# Pairing a minibinder with a Shewanella 2OG-Fe(II) oxygenase

A histidine on a strand of this 2OG-Fe(II) oxygenase from Shewanella offers a binder both a ring to rest against and a backbone to pair with. The 67-residue minibinder studied here lays a short strand beside it and sets its helices against the neighboring helical surface.

Target sequence: MTAHLDLTSDLTSDSELKDLLFADICDRLATHGYVVLHNVLAQSMLQQLLDGITGLAEEDFKAAAIGRQQDQQVVESIRRDKICWLNESVEFAQDYFDWSEELRLAVNRYLYLGLFDQEAMLAYYAPGAFYKRHLDAFRGQTNRKLTSILYLNPDWQTSHGGELLMYEGDETTPFQVVEPRFGTMVIFLSELFPHEVSLSHHDRYSLTSWYRINDGMPGH

Starting binder sequence: MSPEYNLANLTPEELAEVLRRRLRRLRAALGDYDFAELDRMSLEELIAEFRRIYREEPELFPTLQRR

A model of the two together, with the target as the first chain:
């Protein structure tokens, strides 16, 4: 047979598909340090997130800072996104937090990373916004071990820019370029890949989770 | 194995490989290391074996708990 198989017709439950998905995500993280997922998240979850974003007021988003803890400051020459922190009490994100908790447990089971919790935020890039190349986890300076970024931009076009550019070390050419299309998710080991967001020409939303270990550092 | 992934668009061969990798881990947890058998299974057989273990060994598929 030359036709592609529909996984829902070949397996009997969403739980079976989810188990296979998480196991495969973990294998790819172990092999490459990252994975780019397209169209694997429930449409109802994505729609709830998108509806929730449209219900937020402009003042719910604050200019994002750089730096650690008491050294944090807003530097628009480096990043121009605005952020809205989420927690598990936010109704429109409940299905997302359920899914992300399952990911945390799967990663701990298969990769032994010891992920303790997560912090999650919505990021908004207006036209003209960007985020210069950075590595959130400088060796020995952060408890973030795994990053996921879910993109929430319907009808995104290549001309809109706003690409995630991922680098190895000091390389000048990105090894991966990800357009922030609706339902695309990138997951990567936080310490491995410097990355940036190229100039966006359109309103650009994402949901970032940073999964953390409990390393005993102040300010967890 | 590619770092870029679209679950809805897997070819039968790609799905079989995903199942073989998962079944190796599941069977190992049950003390069964006959991985050569998995390499000989058709896609239909791999799906049936995964569904059997999923049903019969629920402890290998943990229920997630929220704090």
């Amino acid at each position: 047979m030359t036709a592609h198989l529909d996984l829902t017709s070949d397996l009997t439950s969403d739980s079976e598909l989810k188990d296979l998905l998480f196991a495969d995500i973990c294998d790819r993280l172990a092999t490459h340090g990252y994975v780019v997922l397209h169209n694997v998240l429930a449409q109802s979850m994505l729609q709830q997130l998108l509806d929730g974003i449209t219900g937020l007021a402009e003042e719910d988003f604050k200019a994002a800072a750089i730096g650690r803890q008491q050294d944090q400051q807003v530097v628009e020459s480096i990043r121009r996104d605005k952020i809205c922190w989420l927690n598990e009490s936010v109704e429109f994100a409940q299905d997302y937090f359920d899914w992300s908790e399952e990911l945390r447990l799967a990663v701990n089971r298969y990769l032994y990373l010891g992920l303790f919790d997560q912090e999650a935020m919505l990021a908004y890039y207006a036209p003209g916004a960007f985020y210069k190349r950075h590595l959130d986890a400088f060796r020995g300076q952060t408890n973030r071990k795994l990053t996921s970024i879910l993109y929430l931009n319907p009808d995104w076009q290549t001309s809109h820019g706003g690409e995630l550019l991922m680098y190895e070390g000091d390389e000048t050419t990105p090894f991966q370029v990800v357009e922030p299309r609706f339902g695309t998710m990138v997951i990567f080991l936080s310490e491995l890949f410097p990355h940036e967001v190229s100039l966006s020409h359109h309103d650009r939303y994402s949901l970032t989770s940073w999964y953390r270990i409990n390393d005993g550092m102040p300010g967890h | 194995m590619s770092p870029e992934y679209n679950l809805a668009n897997l070819t039968p061969e790609e799905l079989a490989e995903v199942l073989r990798r998962r079944l190796r881990r599941l069977r190992a947890a049950l003390g069964d290391y006959d991985f050569a058998e998995l390499d000989r299974m058709s896609l239909e057989e791999l799906i049936a074996e995964f569904r059997r273990i999923y049903r019969e060994e629920p402890e290998l598929f943990p229920t997630l708990q929220r704090r």

All structures and binding effects here are computed rather than measured, and may be mistaken. Residues belong to the binder unless marked as the target's. Each mutant is built on and compared with the current lead, initially the starting binder.

## The strand and its adjoining loop

What does N6→D do in the binder's strand? It gives a far better predicted binder, which becomes the current lead. D6 still rests against target H38 and adds a hydrogen bond to target N39, while neighboring L7 gains a backbone hydrogen bond with target H38. The carboxylate, a good acceptor, may anchor the strand's end and so extend the pairing.

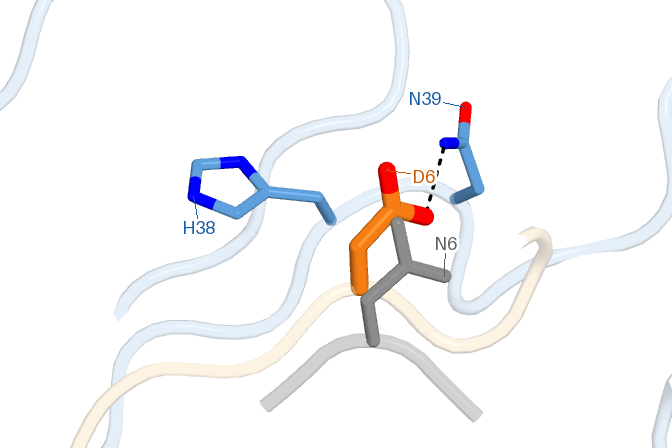
N6→D beside target H38 and N39, with the old side chain gray, the new one orange and target residues blue. Throughout, dashed lines are the polar contacts of just the one model drawn; the text goes by what most predictions agree on, which may be fewer bonds.

How does A8→S in the loop fare with P12→A in helix 1? Predicted affinity is far lower. Position 8 trades its contact with target N39 for a graze of target H4, and position 12 lets go of target L5. Either loss could matter, and this mutant cannot separate them.

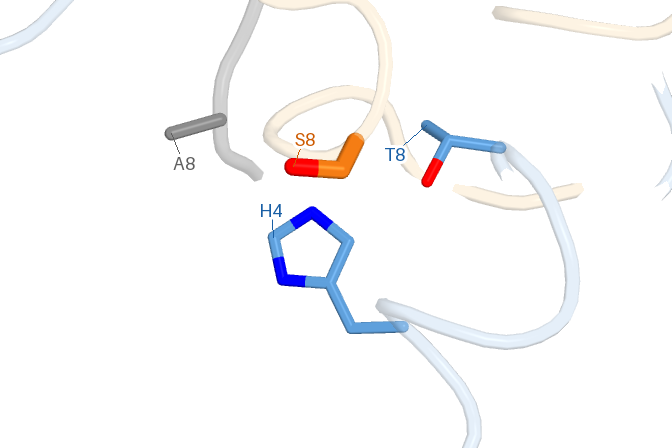
A8→S near target H4 and T8, with the old binder laid onto the new pose.

## Charged positions in helix 1 and the strand

What follows from R21→Q in helix 1? The mutant is inferior by the score. Arginine forms a salt bridge with target D24, whereas glutamine only brushes target D27. Losing that attraction apparently outweighs any relief from removing a positive charge near target R28.

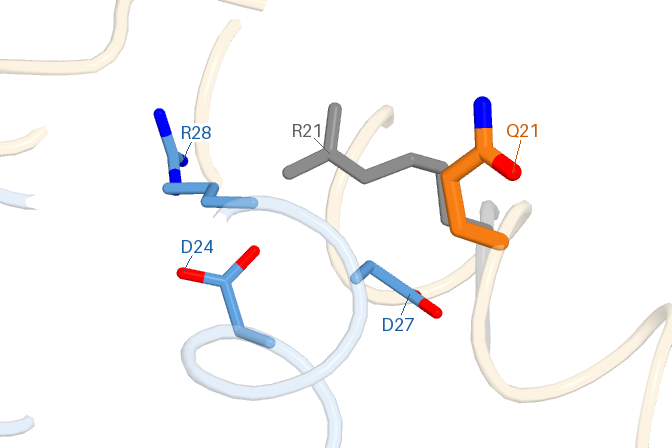
R21→Q with target D24, D27 and R28.

What about R25→P in helix 1 with E44→M in helix 3? This is a far poorer predicted binder. Position 25 loses its salt bridge to target D27, and position 44 has no lasting target contact in either form. Proline lacks the backbone NH that a helix relies on, so distortion is a plausible cause, though it is not isolated.

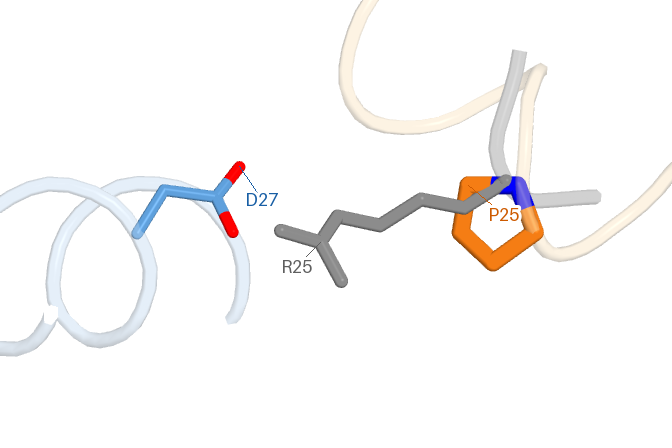
R25→P beside target D27.

How do E4→D in the strand and A8→T in the loop compare with the current lead? They are far inferior by the score. The shorter D4 keeps a hydrogen bond to target H38 but no longer lies against it or reaches target Q176. T8 hardly meets target N39, and L7 loses its backbone bond to target H38. Together the swaps seem to loosen the strand pairing.

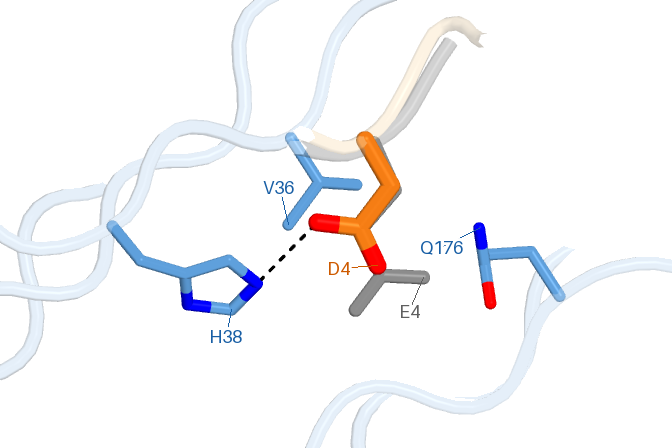
E4→D with target V36, H38 and Q176.

## The helical face

What happens with R22→A in helix 1 and R51→K in helix 3? Predicted affinity is far higher, and both swaps enter the current lead. Position 22 gives up a salt bridge to target D19 and a hydrogen bond to target Y110, and alanine sits against target A23 and D24. K51 keeps the salt bridge to target E16 and adds hydrogen bonds to the target's T12 and L11 backbone. The pose shifts, bringing R21 into a hydrogen bond with target T31. A smaller residue may let helix 1 settle better, but the credit belongs to the pair.

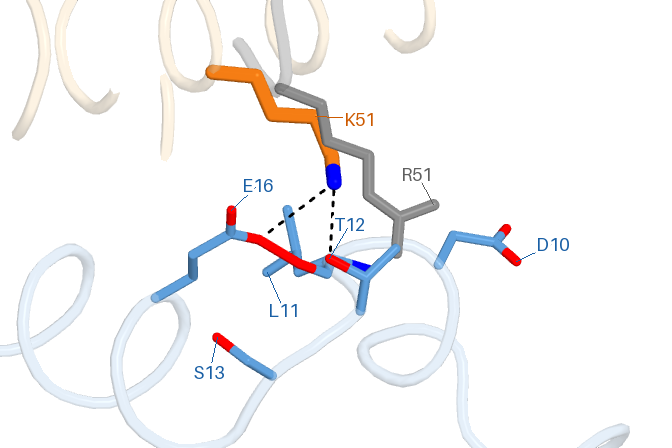
R51→K with target D10, L11, T12, S13 and E16.

Where do N9→E in the loop and L64→Q in helix 4 leave the design? It is a poorer predicted binder. E9 only skims target A3 and H4, and Q64 is as marginal near target D19 as leucine was. R21 loses its bond to target T31, but the swapped residues' own contacts explain little.

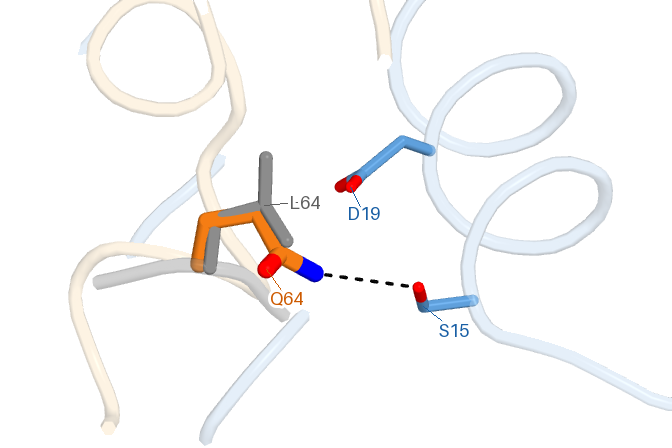
L64→Q near target S15 and D19.

What is the effect of F61→I, in the loop before helix 4? Predicted affinity is much lower. Both side chains touch target D19, but the pose shifts, parting A22 from target A23 and breaking the bond from R21 to target T31. The flat ring may support a placement that branched isoleucine cannot.

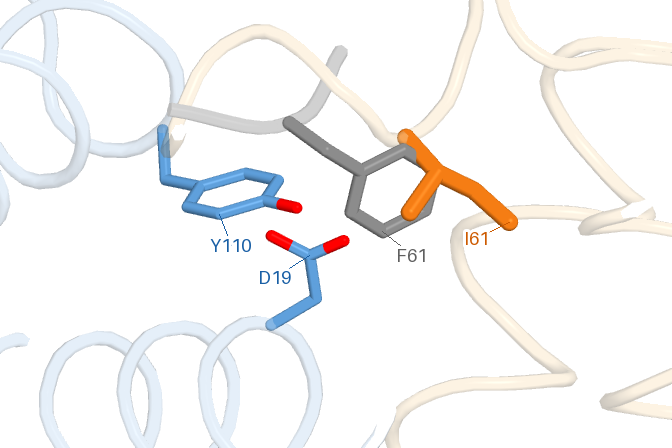
F61→I with target D19 and Y110.

How does V18→L fare in helix 1? It is about level by the score, so valine stays. Both residues lie against target L20 and D24, suggesting room for a slightly larger hydrophobic group but no reward for it.

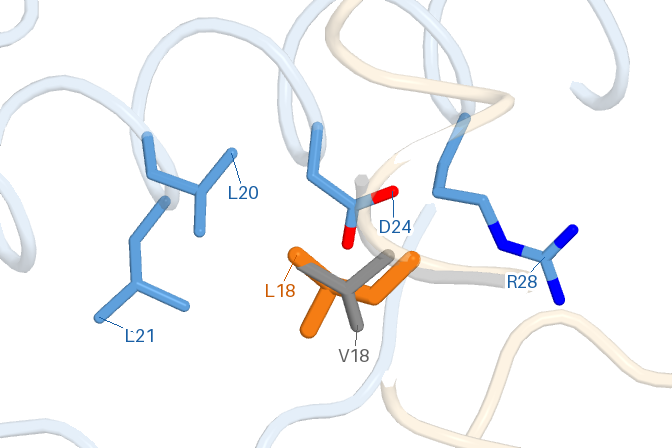
V18→L among target L20, L21, D24 and R28.

## Strand pairing and helix contacts

What comes of combining Y5→F and D6→N in the strand with A22→E in helix 1? The mutant is far inferior by the score. F5 keeps the backbone pairing but lacks the hydroxyl that bonds to target D24. N6 still bonds to target N39, though it undoes a favorable swap, and E22 brings negative charge close to target D24 and D27. Each could contribute.

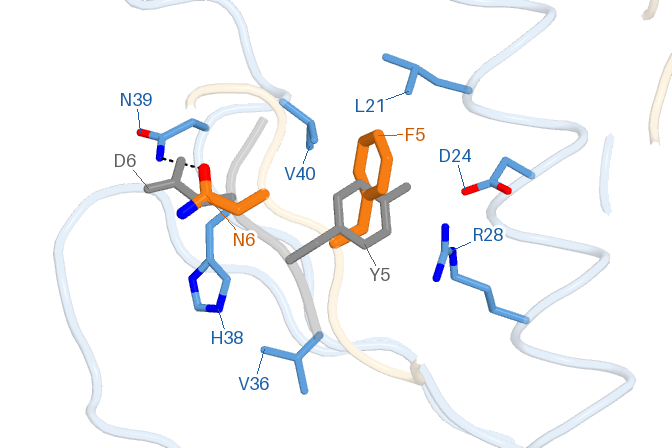
Y5→F and D6→N with target L21, D24, R28, V36, H38, N39 and V40.

And if D6→N comes with P3→V before the strand and P62→R in helix 4? The result is a much poorer predicted binder. V3 preserves proline's contacts, but N6 loses the hydrogen bond to target N39. R62 leaves the patch formed by target E102, L105 and A106, making a backbone hydrogen bond to target R109 instead. Positions 6 and 62 look the likelier causes.

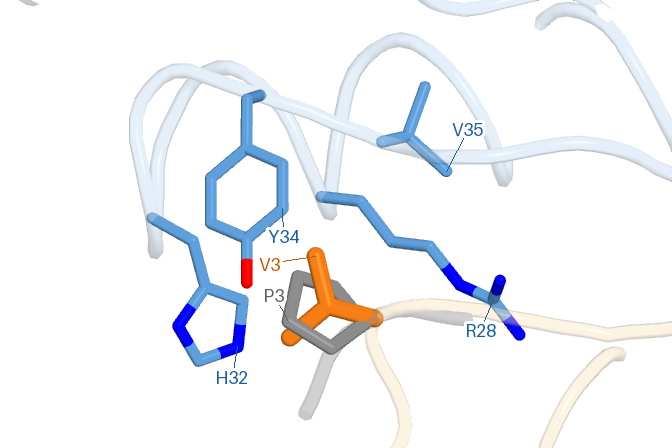
P3→V with target R28, H32, Y34 and V35.

What does R21→K do in helix 1? Predicted affinity is far lower. Lysine keeps the salt bridge to target D27 but loses the contact with target R28 and the hydrogen bond to target T31. Taken with the glutamine result, this suggests that the site needs arginine's broad hydrogen-bonding group as well as its charge.

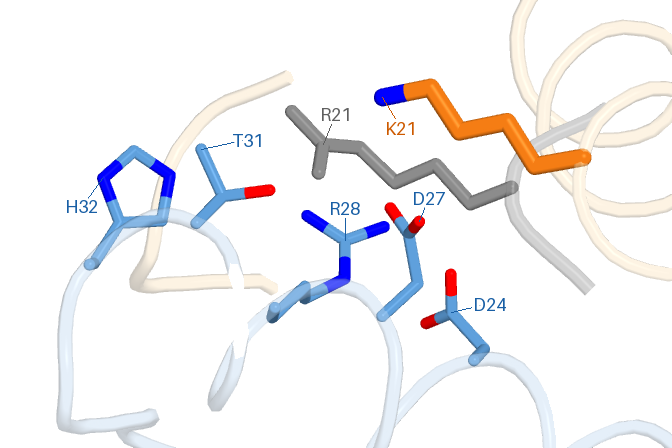
R21→K with target D24, D27, R28, T31 and H32.

## The loops

How do the loop swaps A8→H and F61→S fare with Q65→E in helix 4? They are far inferior by the score. H8 still meets target N39, and E65 loses only a faint contact with target R109. S61 replaces the ring's packing against target D19 with a hydrogen bond. Losing that ring is a reasonable suspect, given the isoleucine result.

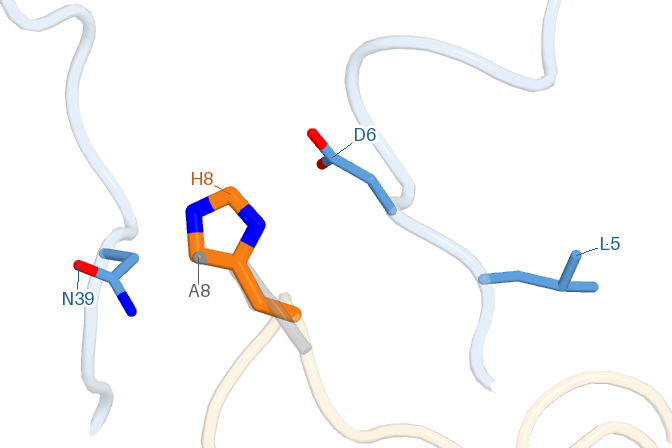
A8→H near target L5, D6 and N39.

What does N9→E do alone? It makes a poorer predicted binder. Neither residue holds a lasting target contact, so direct contacts do not explain the result. The effect may be indirect, since R21 and A22 lose some of their hold on the target.

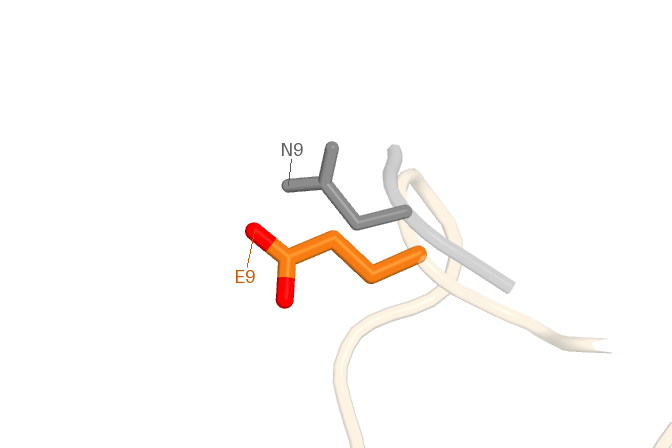
N9→E, with no target residue close enough to be drawn.

What does A8→S do alone? Predicted affinity is essentially unchanged, and alanine stays. Serine rests against target N39 just as alanine does. This points toward P12→A as the trouble in the earlier pair, although the current lead has changed in between.

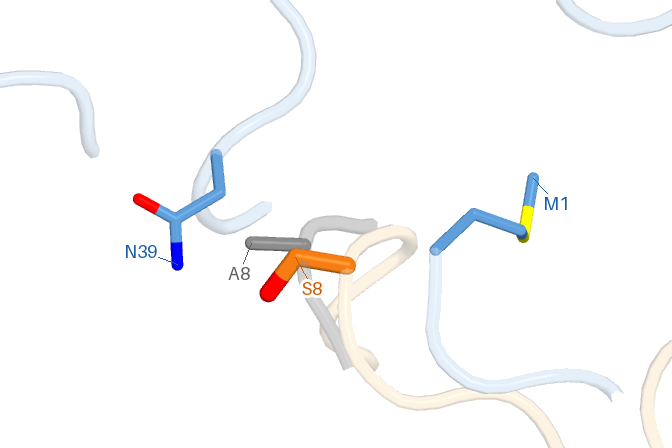
A8→S with target M1 and N39.

## Along helix 1

What happens when N9→E joins R25→A and A29→L in helix 1? The mutant is superior by the score, and all three swaps pass into the current lead. A25 gives up the salt bridge to target D27 but stays against target Y110. Where A29 only grazes target Y112, L29 lies against target R109 and Y110. E9 makes no stable contact and is unfavorable alone, so the gain probably comes from the helix swaps, perhaps through leucine covering the tyrosine ring.

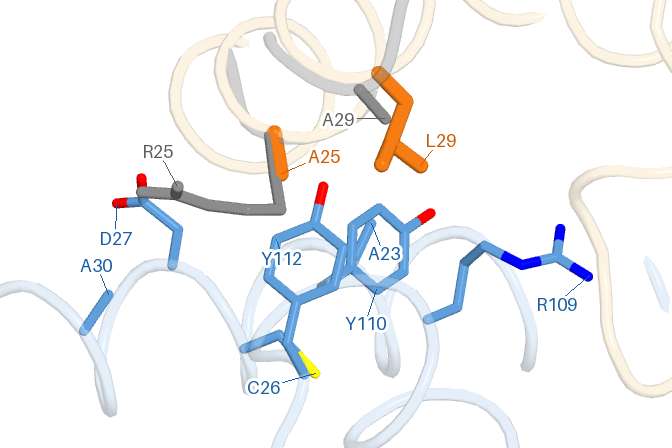
R25→A and A29→L with target residues including C26, D27, R109, Y110 and Y112.

How does D6→P in the strand fare with A22→V in helix 1? Predicted affinity is lower. V22 adds contacts with target L20 and D24, but P6 loses the hydrogen bond to target N39, and L7 no longer pairs with the backbone of target H38. Proline suits strands poorly, so fraying there may outweigh the added packing.

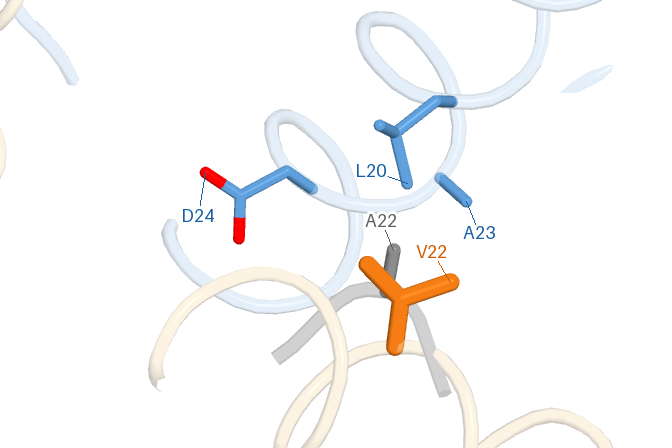
A22→V with target L20, A23 and D24.

What results from E9→I in the loop with V18→A and R24→K in helix 1? This is a far poorer predicted binder. Position 9 remains without a lasting contact, A18 scarcely reaches target L20 and D24, and K24 loses arginine's salt bridge to target D27. Both helix swaps plausibly weaken the interface, in unknown shares.

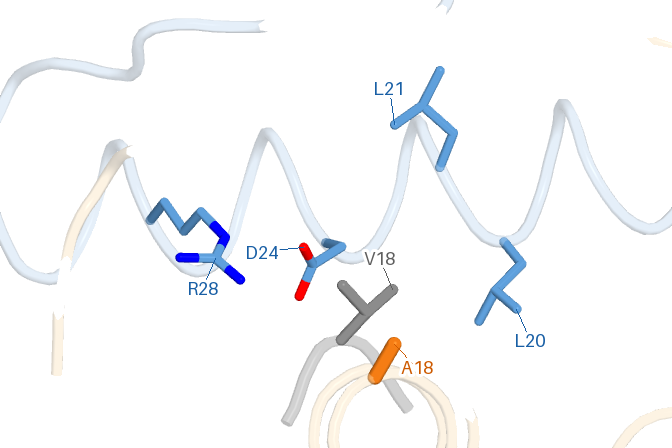
V18→A among target L20, L21, D24 and R28.

## The whole interface

The best design overall is the mutant that adds N9→E, R25→A and A29→L to the carried swaps N6→D, R22→A and R51→K. It is a far better predicted binder than the start, and its interface is modelled with confidence.

Final binder sequence: MSPEYDLAELTPEELAEVLRRALRALRALLGDYDFAELDRMSLEELIAEFKRIYREEPELFPTLQRR

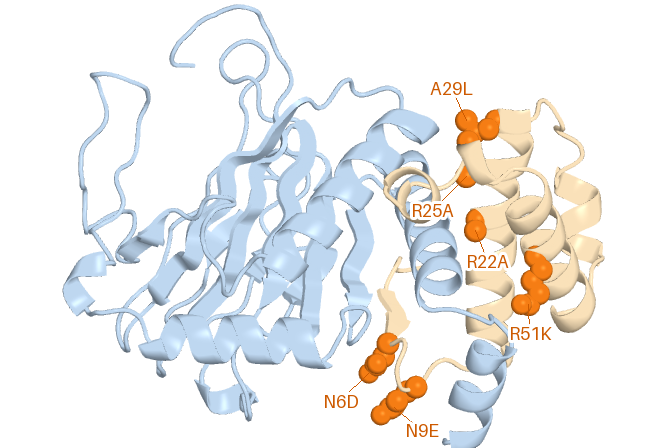
The whole final complex, with the target pale blue, the binder pale orange and side chains that differ from the start as orange spheres.

The predictions favor a binder whose residues 3 to 7 pair with the backbone of target V36 and H38. Side chains reinforce that pairing: glutamate at 4 reaches target Q176, tyrosine at 5 bonds to target D24, and aspartate at 6 bonds to target N39.

On helix 1, they favor arginine at 21 facing target D27 and T31, and valine or leucine at 18 against target L20. Phenylalanine is preferred at loop position 61, beside target D19. With less certainty, because these swaps come in groups, they favor alanine at 22 and 25, arginine at 24, leucine at 29 against target Y110, lysine at 51 near target E16, and the prolines at 12 and 62.

They disfavor proline within the strand or midway along helix 1, an acidic residue at 22 beside the target's aspartates, and trimming the side chains at 4 or 18, all on evidence from combined swaps. The clearest things to avoid are replacing the arginine at 21 and removing the aromatic ring at 61.